The target is a DUF551 domain-containing protein.

Target sequence: MTEDRRRADIERIMEPLKANMPEAGDFGFEAIRRLGNPVPMLVQNSGGELLQLWLEPFGQDYWLEPGEAVYVTSHGTWNDHPFETVHEPGCLTVWATSFFATVTDREGNEFPPGRRDAT

Starting nanobody binder, numbered sequentially along its chain: EVQLVESGGGVVQPGGSLRLSCVASRIDYDLEVAAWYRQTPGNQRDWLATIMGGVVLGYADSVKGRFTVSRDNAKNTVYLQMNSLRPEDTALYYCRDSLYGYWGQGTLVTVSS

This is the structural model for those sequences.
């Protein structure tokens, strides 16, 4: 059952991935943004502990200190809904059903991936 | 079921180069979206790069300009070319099928003088 559901979910993502694929030679943060159709989702860590944010299917993770917030923004075409989330203690997994999403601070700058050193 | 197999790891001096390979266990399996990660002991896996069908979708800042991901469609093989290696690149390197979530067992890269 779990394998069949995972395969069905992947097949559903493949259609938007192919439709949204950036033009050759222009792949990255700006190329993803140029896909259009931005749908932002604010993710805020209101708890007292570090929150891991996992962005799928791209596979990048981000770490939010207590009180930090980011925009996870879907770009391009999606089926049914732009995001699916899985919540676990200390970890939020965000699936972008368009495949392509960016993670930014409040000012729109790309948020640094991976665990950051405390200052 | 499909298994991913990484190869090409080894010991190399700082400034050296290595090329890692990732293949699926079945020749008829197409690795549509692949990604490379690395992991040091006691740490989480760090994302390095993602490629779809021969098109690079992104690199981690820590490896931009030094690492290149590529695909040989005829061999159904994904590569990670690592240049200008540093001791901090020492890690277990993993290939992942980003769509199905399959992981390889990893290949060890050691950069030491």
């Amino acid at each position: 059952m779990t394998e069949d559901r995972r395969r069905a979910d992947i097949e559903r993502i493949m259609e938007p991935l192919k439709a949204n694929m950036p033009e050759a030679g222009d792949f990255g943060f700006e190329a993803i943004r140029r896909l259009g159709n931005p749908v932002p989702m604010l993710v805020q860590n209101s708890g007292g502990e570090l929150l891991q944010l996992w962005l799928e299917p791209f596979g990048q993770d981000y770490w939010l200190e207590p009180g930090e917030a980011v925009y996870v923004t879907s770009h391009g075409t999606w089926n049914d809904h732009p995001f699916e989330t899985v919540h676990e203690p200390g970890c939020l997994t965000v699936w972008a059903t368009s495949f392509f999403a960016t993670v930014t601070d409040r000012e729109g700058n790309e948020f640094p991936p991976g665990r950051r050193d405390a200052t | 079921e499909v298994q991913l197999v990484e190869s090409g790891g080894g010991v190399v001096q700082p400034g050296g180069s290595l090329r890692l390979s990732c293949v699926a266990s079945r020749i008829d399996y197409d690795l549509e979206v692949a990604a490379w990660y690395r992991q040091t002991p006691g740490n989480q896996r760090d994302w390095l790069a993602t490629i779809m069908g021969g098109v690079v979708l992104g690199y981690a800042d820590s490896v931009k300009g030094r690492f290149t991901v590529s695909r040989d469609n005829a061999k159904n093989t994904v590569y990670l070319q690592m240049n200008s290696l540093r001791p901090e690149d020492t890690a277990l390197y993993y290939c992942r099928d980003s769509l199905y979530g399959y992981w390889g067992q990893g290949t060890l890269v050691t950069v030491s003088s």

Every structure and every effect on binding described here comes from computation, not from an experiment.

Binder E32 rests against target M14, and binder V33 against target F99. Does a mutant with E32I and V33K, both in CDR1, gain or lose affinity compared with the starting design?

Result: It loses a great deal of predicted affinity, so the starting design stays. No reliable bound structure emerges, but burying a charged lysine beside an aromatic ring is one plausible cost.

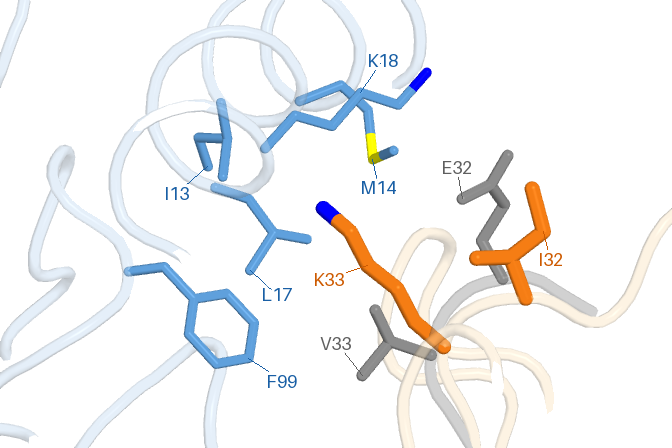
E32I and V33K are overlaid on the earlier pose near target M14 and F99, with old side chains gray, new ones orange and target residues blue. Throughout, dashed lines are the polar contacts of just the one model drawn; the text counts only contacts that most of the models share.

In CDR2, binder L57 contacts target M21, F27 and F99, while R96 in CDR3 forms a salt bridge with target E56. Do L57Y and R96Y give better affinity than the starting design has?

Result: No, predicted affinity is much poorer, and neither is kept. The new contacts are uncertain. Tyrosine cannot supply arginine's positive charge, and it may be too bulky at position 57.

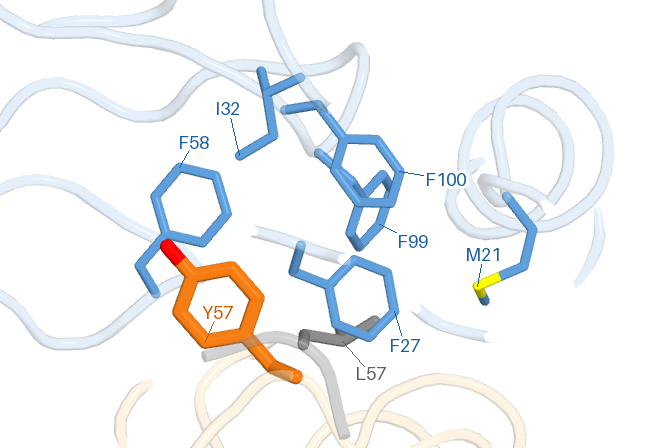
L57Y is shown among target M21, F27, F58 and F99.

Binder E32 touches target M14, and M52 in CDR2 lies against target L17 and M21. Would you expect E32T with M52L to help the binder engage?

Result: No, the pair is predicted to hinder engagement and is dropped. The mutant cannot be placed with confidence, though branched leucine may fit less well than flexible methionine.

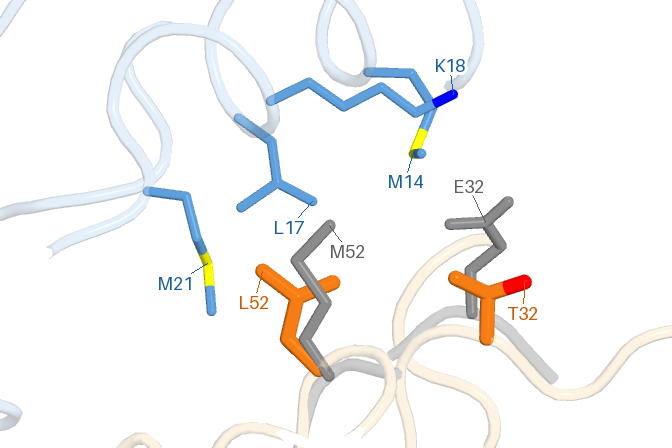
E32T and M52L are overlaid on the earlier pose beside target M14, L17 and M21.

Binder G53 in CDR2 has no lasting contact with the target, and S98 in CDR3 only grazes target P57. Should G53I and S98T go into an affinity-maturation round?

Result: Yes, they boost predicted binding, and this mutant becomes the best design so far. T98 hydrogen-bonds to the backbone of target P57 and rests on target G59, while I53 brushes target M21. Binder E32 trades its contact with target M14 for a salt bridge to K18, and binder Y37 stops packing against target G59. The new hydrogen bond may anchor CDR3, but neither replacement is tested alone.

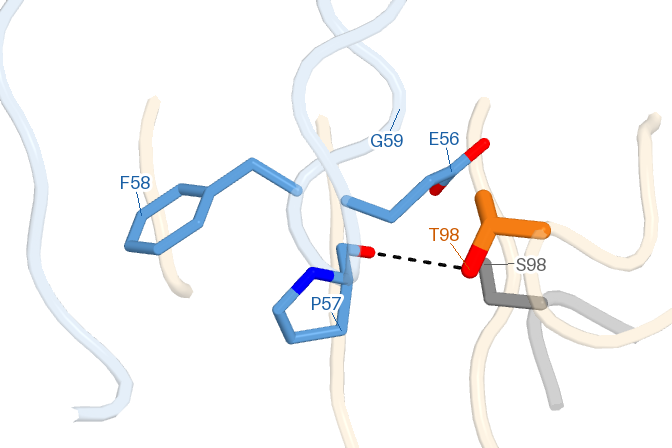
S98T is shown beside target E56, P57, F58 and G59.

Binder V55 in CDR2 now touches target M21 and F27, and binder T98 holds the backbone of target P57. If the binder carried V55T and T98L, would its binding get stronger?

Result: No, it is predicted to weaken sharply, and the mutant is set aside. There is no trustworthy pose, but leucine's side chain cannot hydrogen-bond, and threonine brings a hydroxyl to a nonpolar patch. Either could hurt.

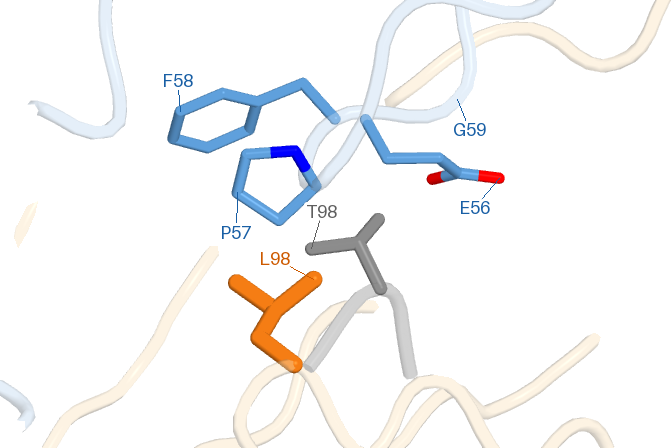
T98L is shown near target P57, F58 and G59.

Consider the same binder sites, V55 against target M21 and F27, and T98 against target P57 and G59. Does a V55I, T98L mutant gain or lose affinity compared with the best design so far?

Result: It loses heavily in the prediction and is discarded, again without a dependable structure. Keeping position 55 nonpolar does not rescue the pair, which casts suspicion on T98L without clearing V55I.

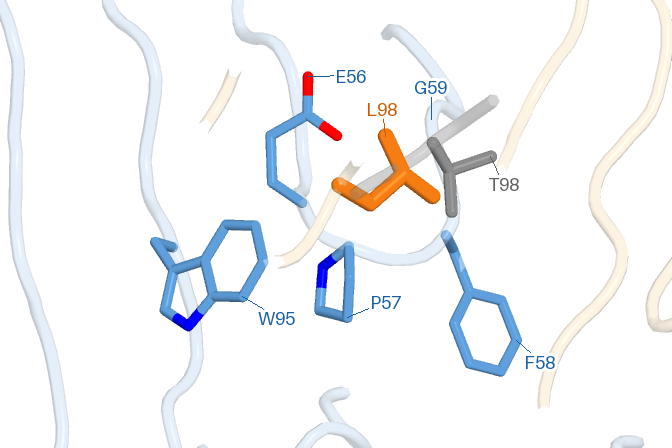
T98L is shown with target P57, G59 and W95.

In CDR3, binder L99 contacts target I10, M14 and W95, while binder G101 makes no consistent contact. Do L99D and G101S give better affinity than the best design so far has?

Result: No, predicted affinity is about equal, so they are not adopted. D99 retains only target M14, and S101 skims target R6. Elsewhere some contacts go and others appear, including a hydrogen bond from binder W47 to the backbone of target F58. Such gains may offset the lost leucine packing.

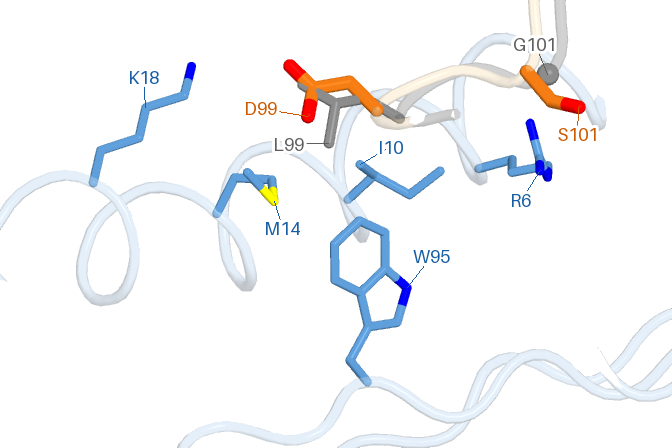
L99D and G101S are shown with target R6, I10, M14 and W95.

Binder T98 meets target G59 and the backbone of P57, and binder G101 still has no regular partner. Would you expect T98R with G101A to help engagement?

Result: No, modelled engagement seems unaffected, and the best design so far stands. R98 preserves the hydrogen bond to target P57 and adds a salt bridge to E56, while A101 grazes target R6. Losses elsewhere include binder Y100's contact with target I10. Position 98 appears to accept a long side chain if it can still donate a hydrogen bond.

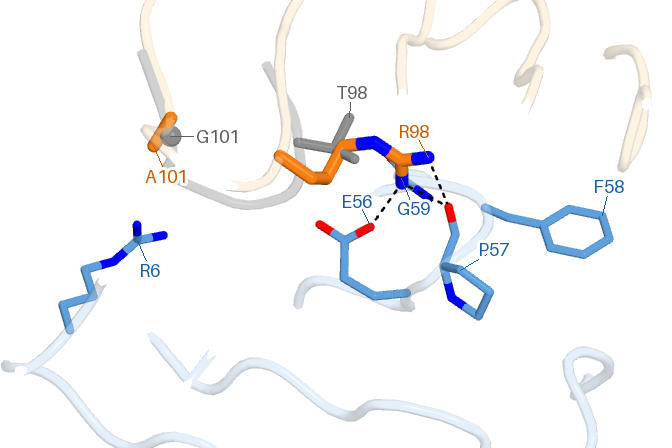
T98R and G101A are shown with target R6, E56 and P57.

Binder V55 leans on target M21 and F27, and binder T98 bonds to the backbone of target P57. Should V55I and T98V go into the maturation round?

Result: No, they severely undermine predicted binding and leave the pose unresolved. Valine has nearly threonine's shape but lacks its hydroxyl, which fits a need for hydrogen bonding here, although V55I may share the blame.

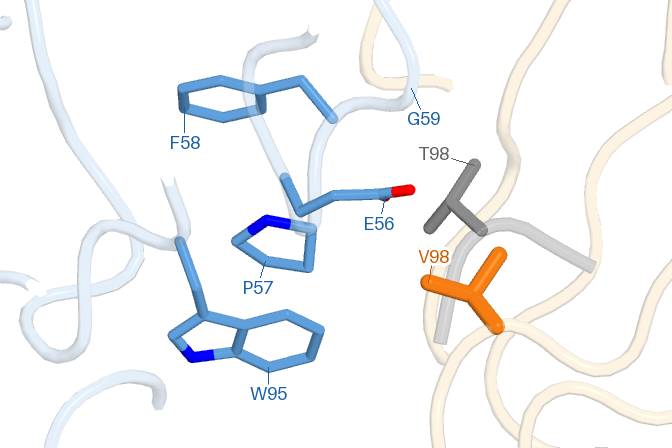
T98V is shown near target P57, G59 and W95.

In the best design so far, V33 in CDR1 touches target P57, and Y100 in CDR3 touches target R7 and I10. If the binder carried V33L and Y100F, would its binding get stronger?

Result: Yes, it is predicted to get much stronger, and both replacements are carried forward. L33 reaches target M14 and F99, and binder F100 keeps target I10. Binder M52 and T98 gain packing against target P57, and binder I53 against target L17, although binder E32 loses its salt bridge and M52 leaves target M14 and M21. Leucine may fill a nonpolar gap better than valine, but its share cannot be separated from that of Y100F.

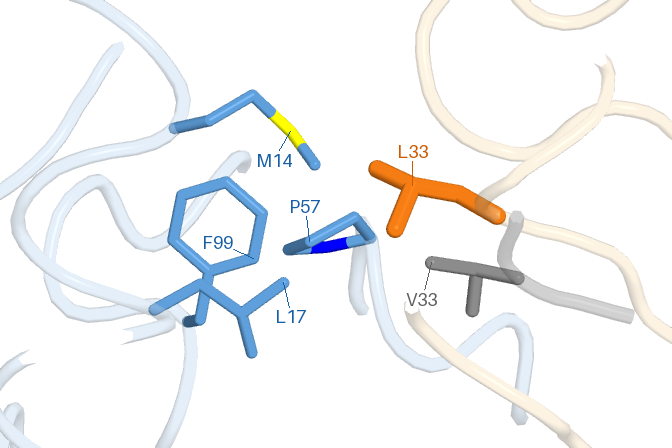
V33L is shown among target M14, L17, P57 and F99.

Binder T50 in CDR2 lies against target F58 and hydrogen-bonds to its backbone, while binder F100 meets target I10. Does a T50R, F100Y mutant gain or lose affinity compared with the best design so far?

Result: It loses much predicted affinity and is dropped. R50 keeps both interactions with target F58, but Y100 finds no stable contact. In the binder's framework, Q44 parts from target W63 and W47 from target F58. The long arginine may disturb these neighbours, and restoring tyrosine may also cost something.

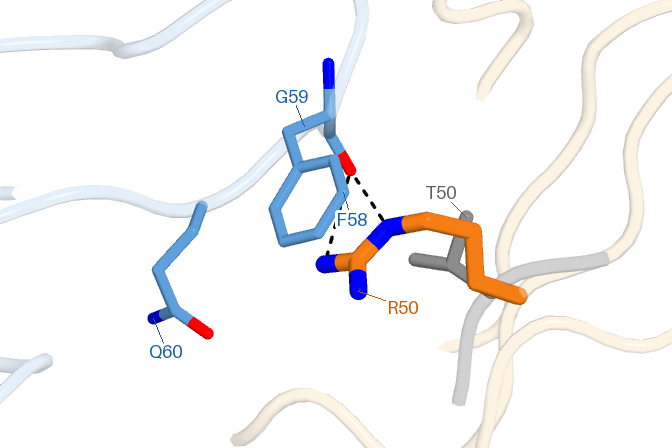
T50R is shown beside target F58, G59 and Q60.

In CDR2, binder V56 lightly touches target F27, and binder L57 sits against target F27 and F58. Do V56D and L57S give better affinity than the best design so far has?

Result: No, computed affinity is far poorer, and neither is kept. The bound arrangement is uncertain, but a charge and a small polar group probably make poor partners for these aromatic rings.

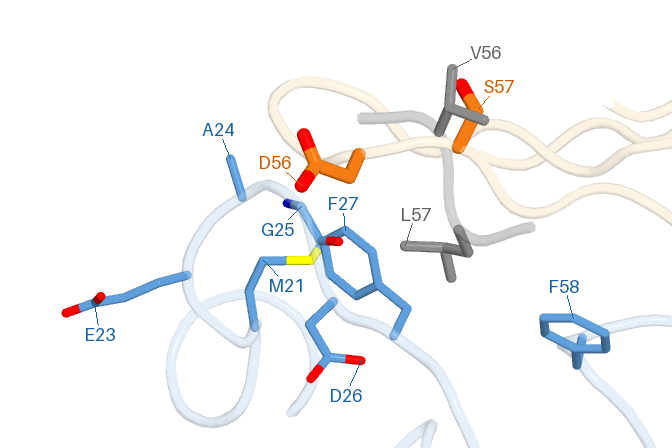
V56D and L57S are overlaid on the earlier pose near target D26, F27 and F58.

Binder T50 and L57 both contact target F58, and L57 also reaches target F27. Would you expect T50S with L57F to help engagement?

Result: No, they are expected to hinder it greatly and are left out. S50 keeps the hydrogen bond to target F58's backbone but loses the packing. F57 spreads across target L17, M21, F27, F58 and F100, while the binder's own F100 leaves target I10. The ring may crowd the interface despite its wider reach, or threonine's methyl group may be missed.

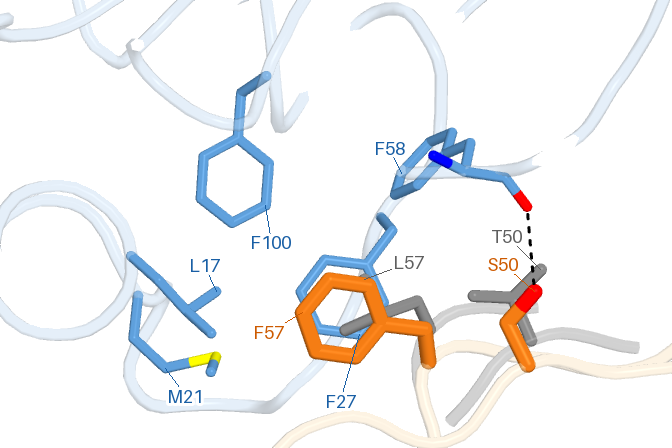
T50S and L57F are shown with target L17, M21, F27 and F58.

Binder L33 nestles against target M14 and F99, and binder V55 against target M21 and F27. Should L33F and V55F go into the maturation round?

Result: No, they strongly undermine modelled binding. F33 has the same partners as leucine, and F55 retains only target M21. Binder W47 loses target F58, and binder M52 loses target L17, suggesting that one or both rings push neighbouring side chains out of place.

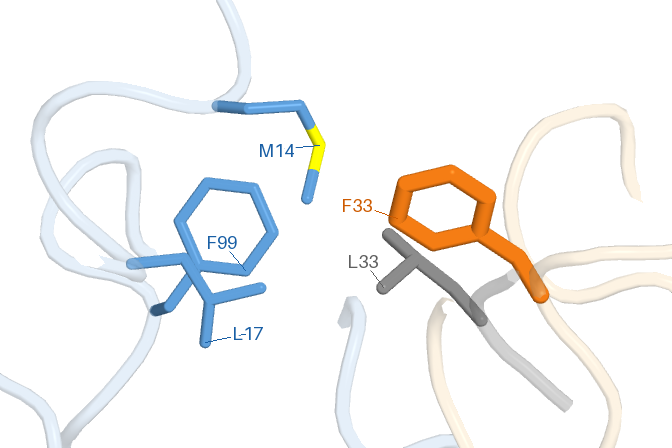
L33F is shown among target M14, L17 and F99.

Binder L33 touches target M14 and F99, near binder M52, which touches target L17, P57 and F99. If the binder carried L33A and M52F, would its binding get stronger?

Result: No, predicted binding weakens greatly, and the pair is rejected. A33 falls out of steady contact, while F52 adds target M14 and M21 to methionine's partners. The binder shifts, making some new contacts but losing framework contacts with target W63 and F58. Bulk at position 52 apparently cannot substitute for leucine at 33.

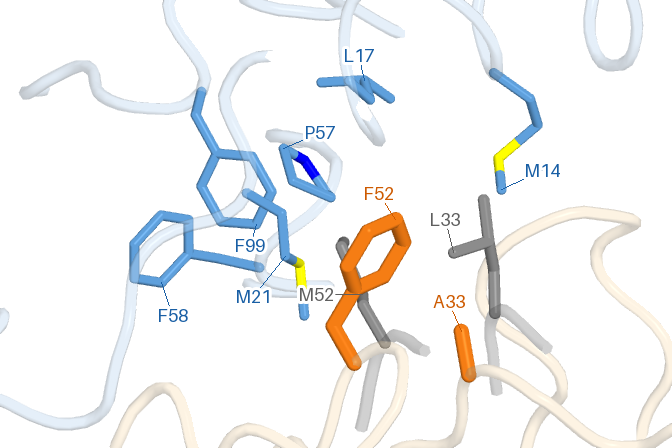
L33A and M52F are shown with target M14, L17, P57 and F99.

Binder I53 rests on target L17 and M21, and binder L57 on target F27 and F58. Does an I53L, L57F mutant gain or lose affinity compared with the best design so far?

Result: It loses predicted affinity and is not kept. L53 lies along the target helix at M14, L17 and K18, and F57 again reaches broadly. Binder M52 loses target F99, and binder V55 loses target M21. Crowding by a ring at 57 would fit this and the earlier aromatic replacements there, though none is isolated.

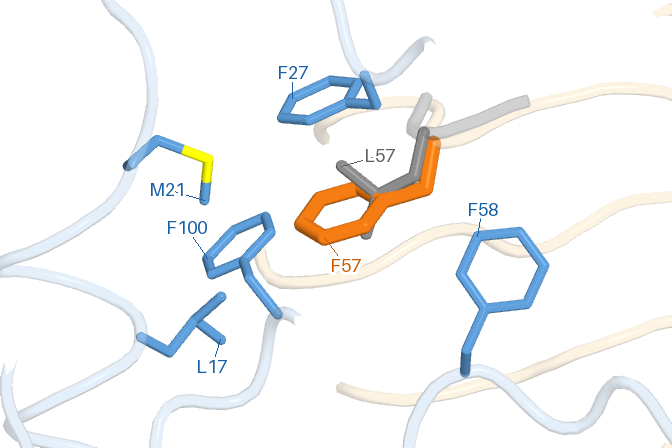
L57F is shown among target L17, M21, F27, F58 and F100.

Binder M52 spans target L17, P57 and F99, and binder V55 meets target M21 and F27. Do M52V and V55I give better affinity than the best design so far has?

Result: No, predicted affinity is much poorer, so both are dropped. I55 keeps valine's partners and binder F100 picks up target R6, but V52 holds only target L17. Valine is probably too short to cover the space that methionine fills, although V55I may contribute too.

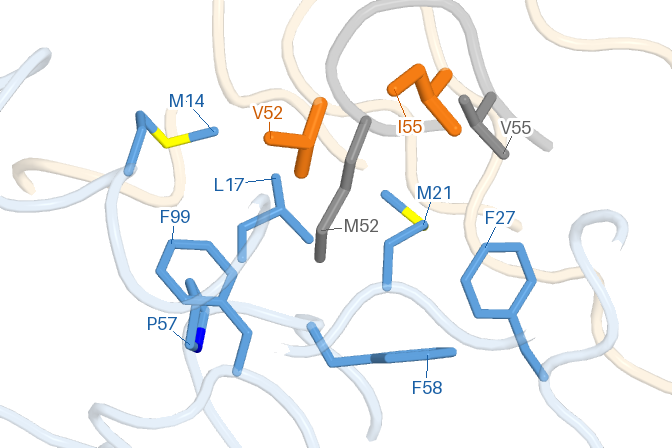
M52V and V55I are shown with target L17, M21, F27, P57 and F99.

Binder E32 now only brushes target M14, while binder V55 sits on target M21 and F27. Would you expect E32S with V55S to help engagement?

Result: No, the prediction is that they hinder it, and they are set aside. S32 has no lasting contact, S55 scarcely reaches target F27, and binder I53 exchanges target M21 for M14. Lost nonpolar packing at 55 is a likely cost.

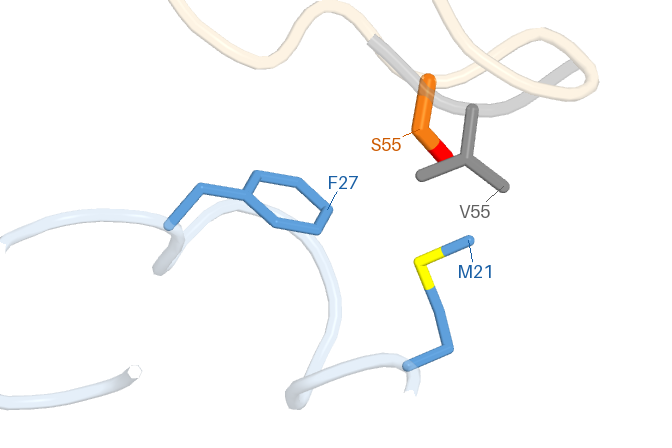
V55S is shown beside target M21 and F27.

Binder I53 contacts target L17 and M21, and binder R96 pairs with the opposite charge of target E56. If the binder carried I53H and R96K, would its binding get stronger?

Result: No, computed binding weakens sharply, and neither is adopted. K96 keeps the salt bridge, but H53 turns to target M14. Binder V55 loses target F27, and binder T98 loses both its hydrogen bond and its packing with target P57. The more polar histidine may suit this patch poorly, or lysine may support CDR3 less well than arginine.

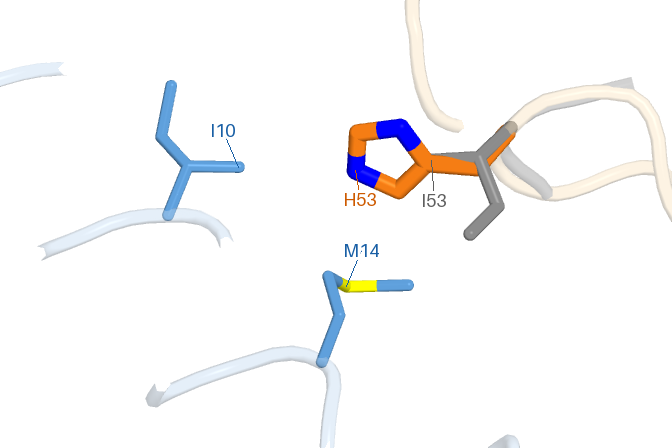
I53H is shown near target I10 and M14, with the earlier binder overlaid on the new pose.

The best design overall carries V33L, G53I, S98T and Y100F, and is predicted to bind far better than the starting nanobody, with a confidently modelled interface.

Final sequence: EVQLVESGGGVVQPGGSLRLSCVASRIDYDLELAAWYRQTPGNQRDWLATIMIGVVLGYADSVKGRFTVSRDNAKNTVYLQMNSLRPEDTALYYCRDTLFGYWGQGTLVTVSS

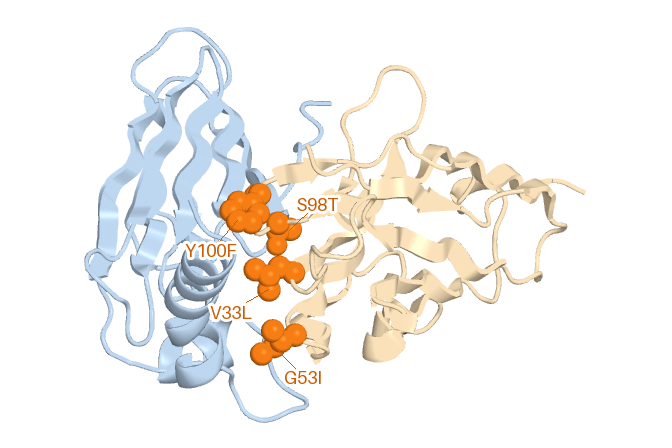
The whole final complex is shown with the target pale blue, the binder pale orange and the side chains of V33L, G53I, S98T and Y100F as orange spheres.

The predictions favor medium-sized nonpolar side chains over the hydrophobic surface formed by target M14, L17, M21, F27, F58 and F99. The binder supplies these through L33, the long and flexible M52, I53, V55 and L57. Binder L99 and F100 cover target I10, although one mutant tolerates aspartate at 99.

Along target E56 to G59, the predictions favor polar partners. Binder R96 provides the salt bridge, and binder Y37, T50 and T98 hydrogen-bond to the target backbone, with arginine also tolerated at 98. The framework adds packing, with binder W47 on target F58 and Q60, Q44 on target W63, and Y37 and W103 on target W54.

Because the replacements come in pairs, advice on any single position remains an inference. On that footing, the predictions argue against aromatic rings at binder positions 33, 52, 55 and 57, against small or polar side chains in that same cluster, and against a side chain at 98 that cannot donate a hydrogen bond.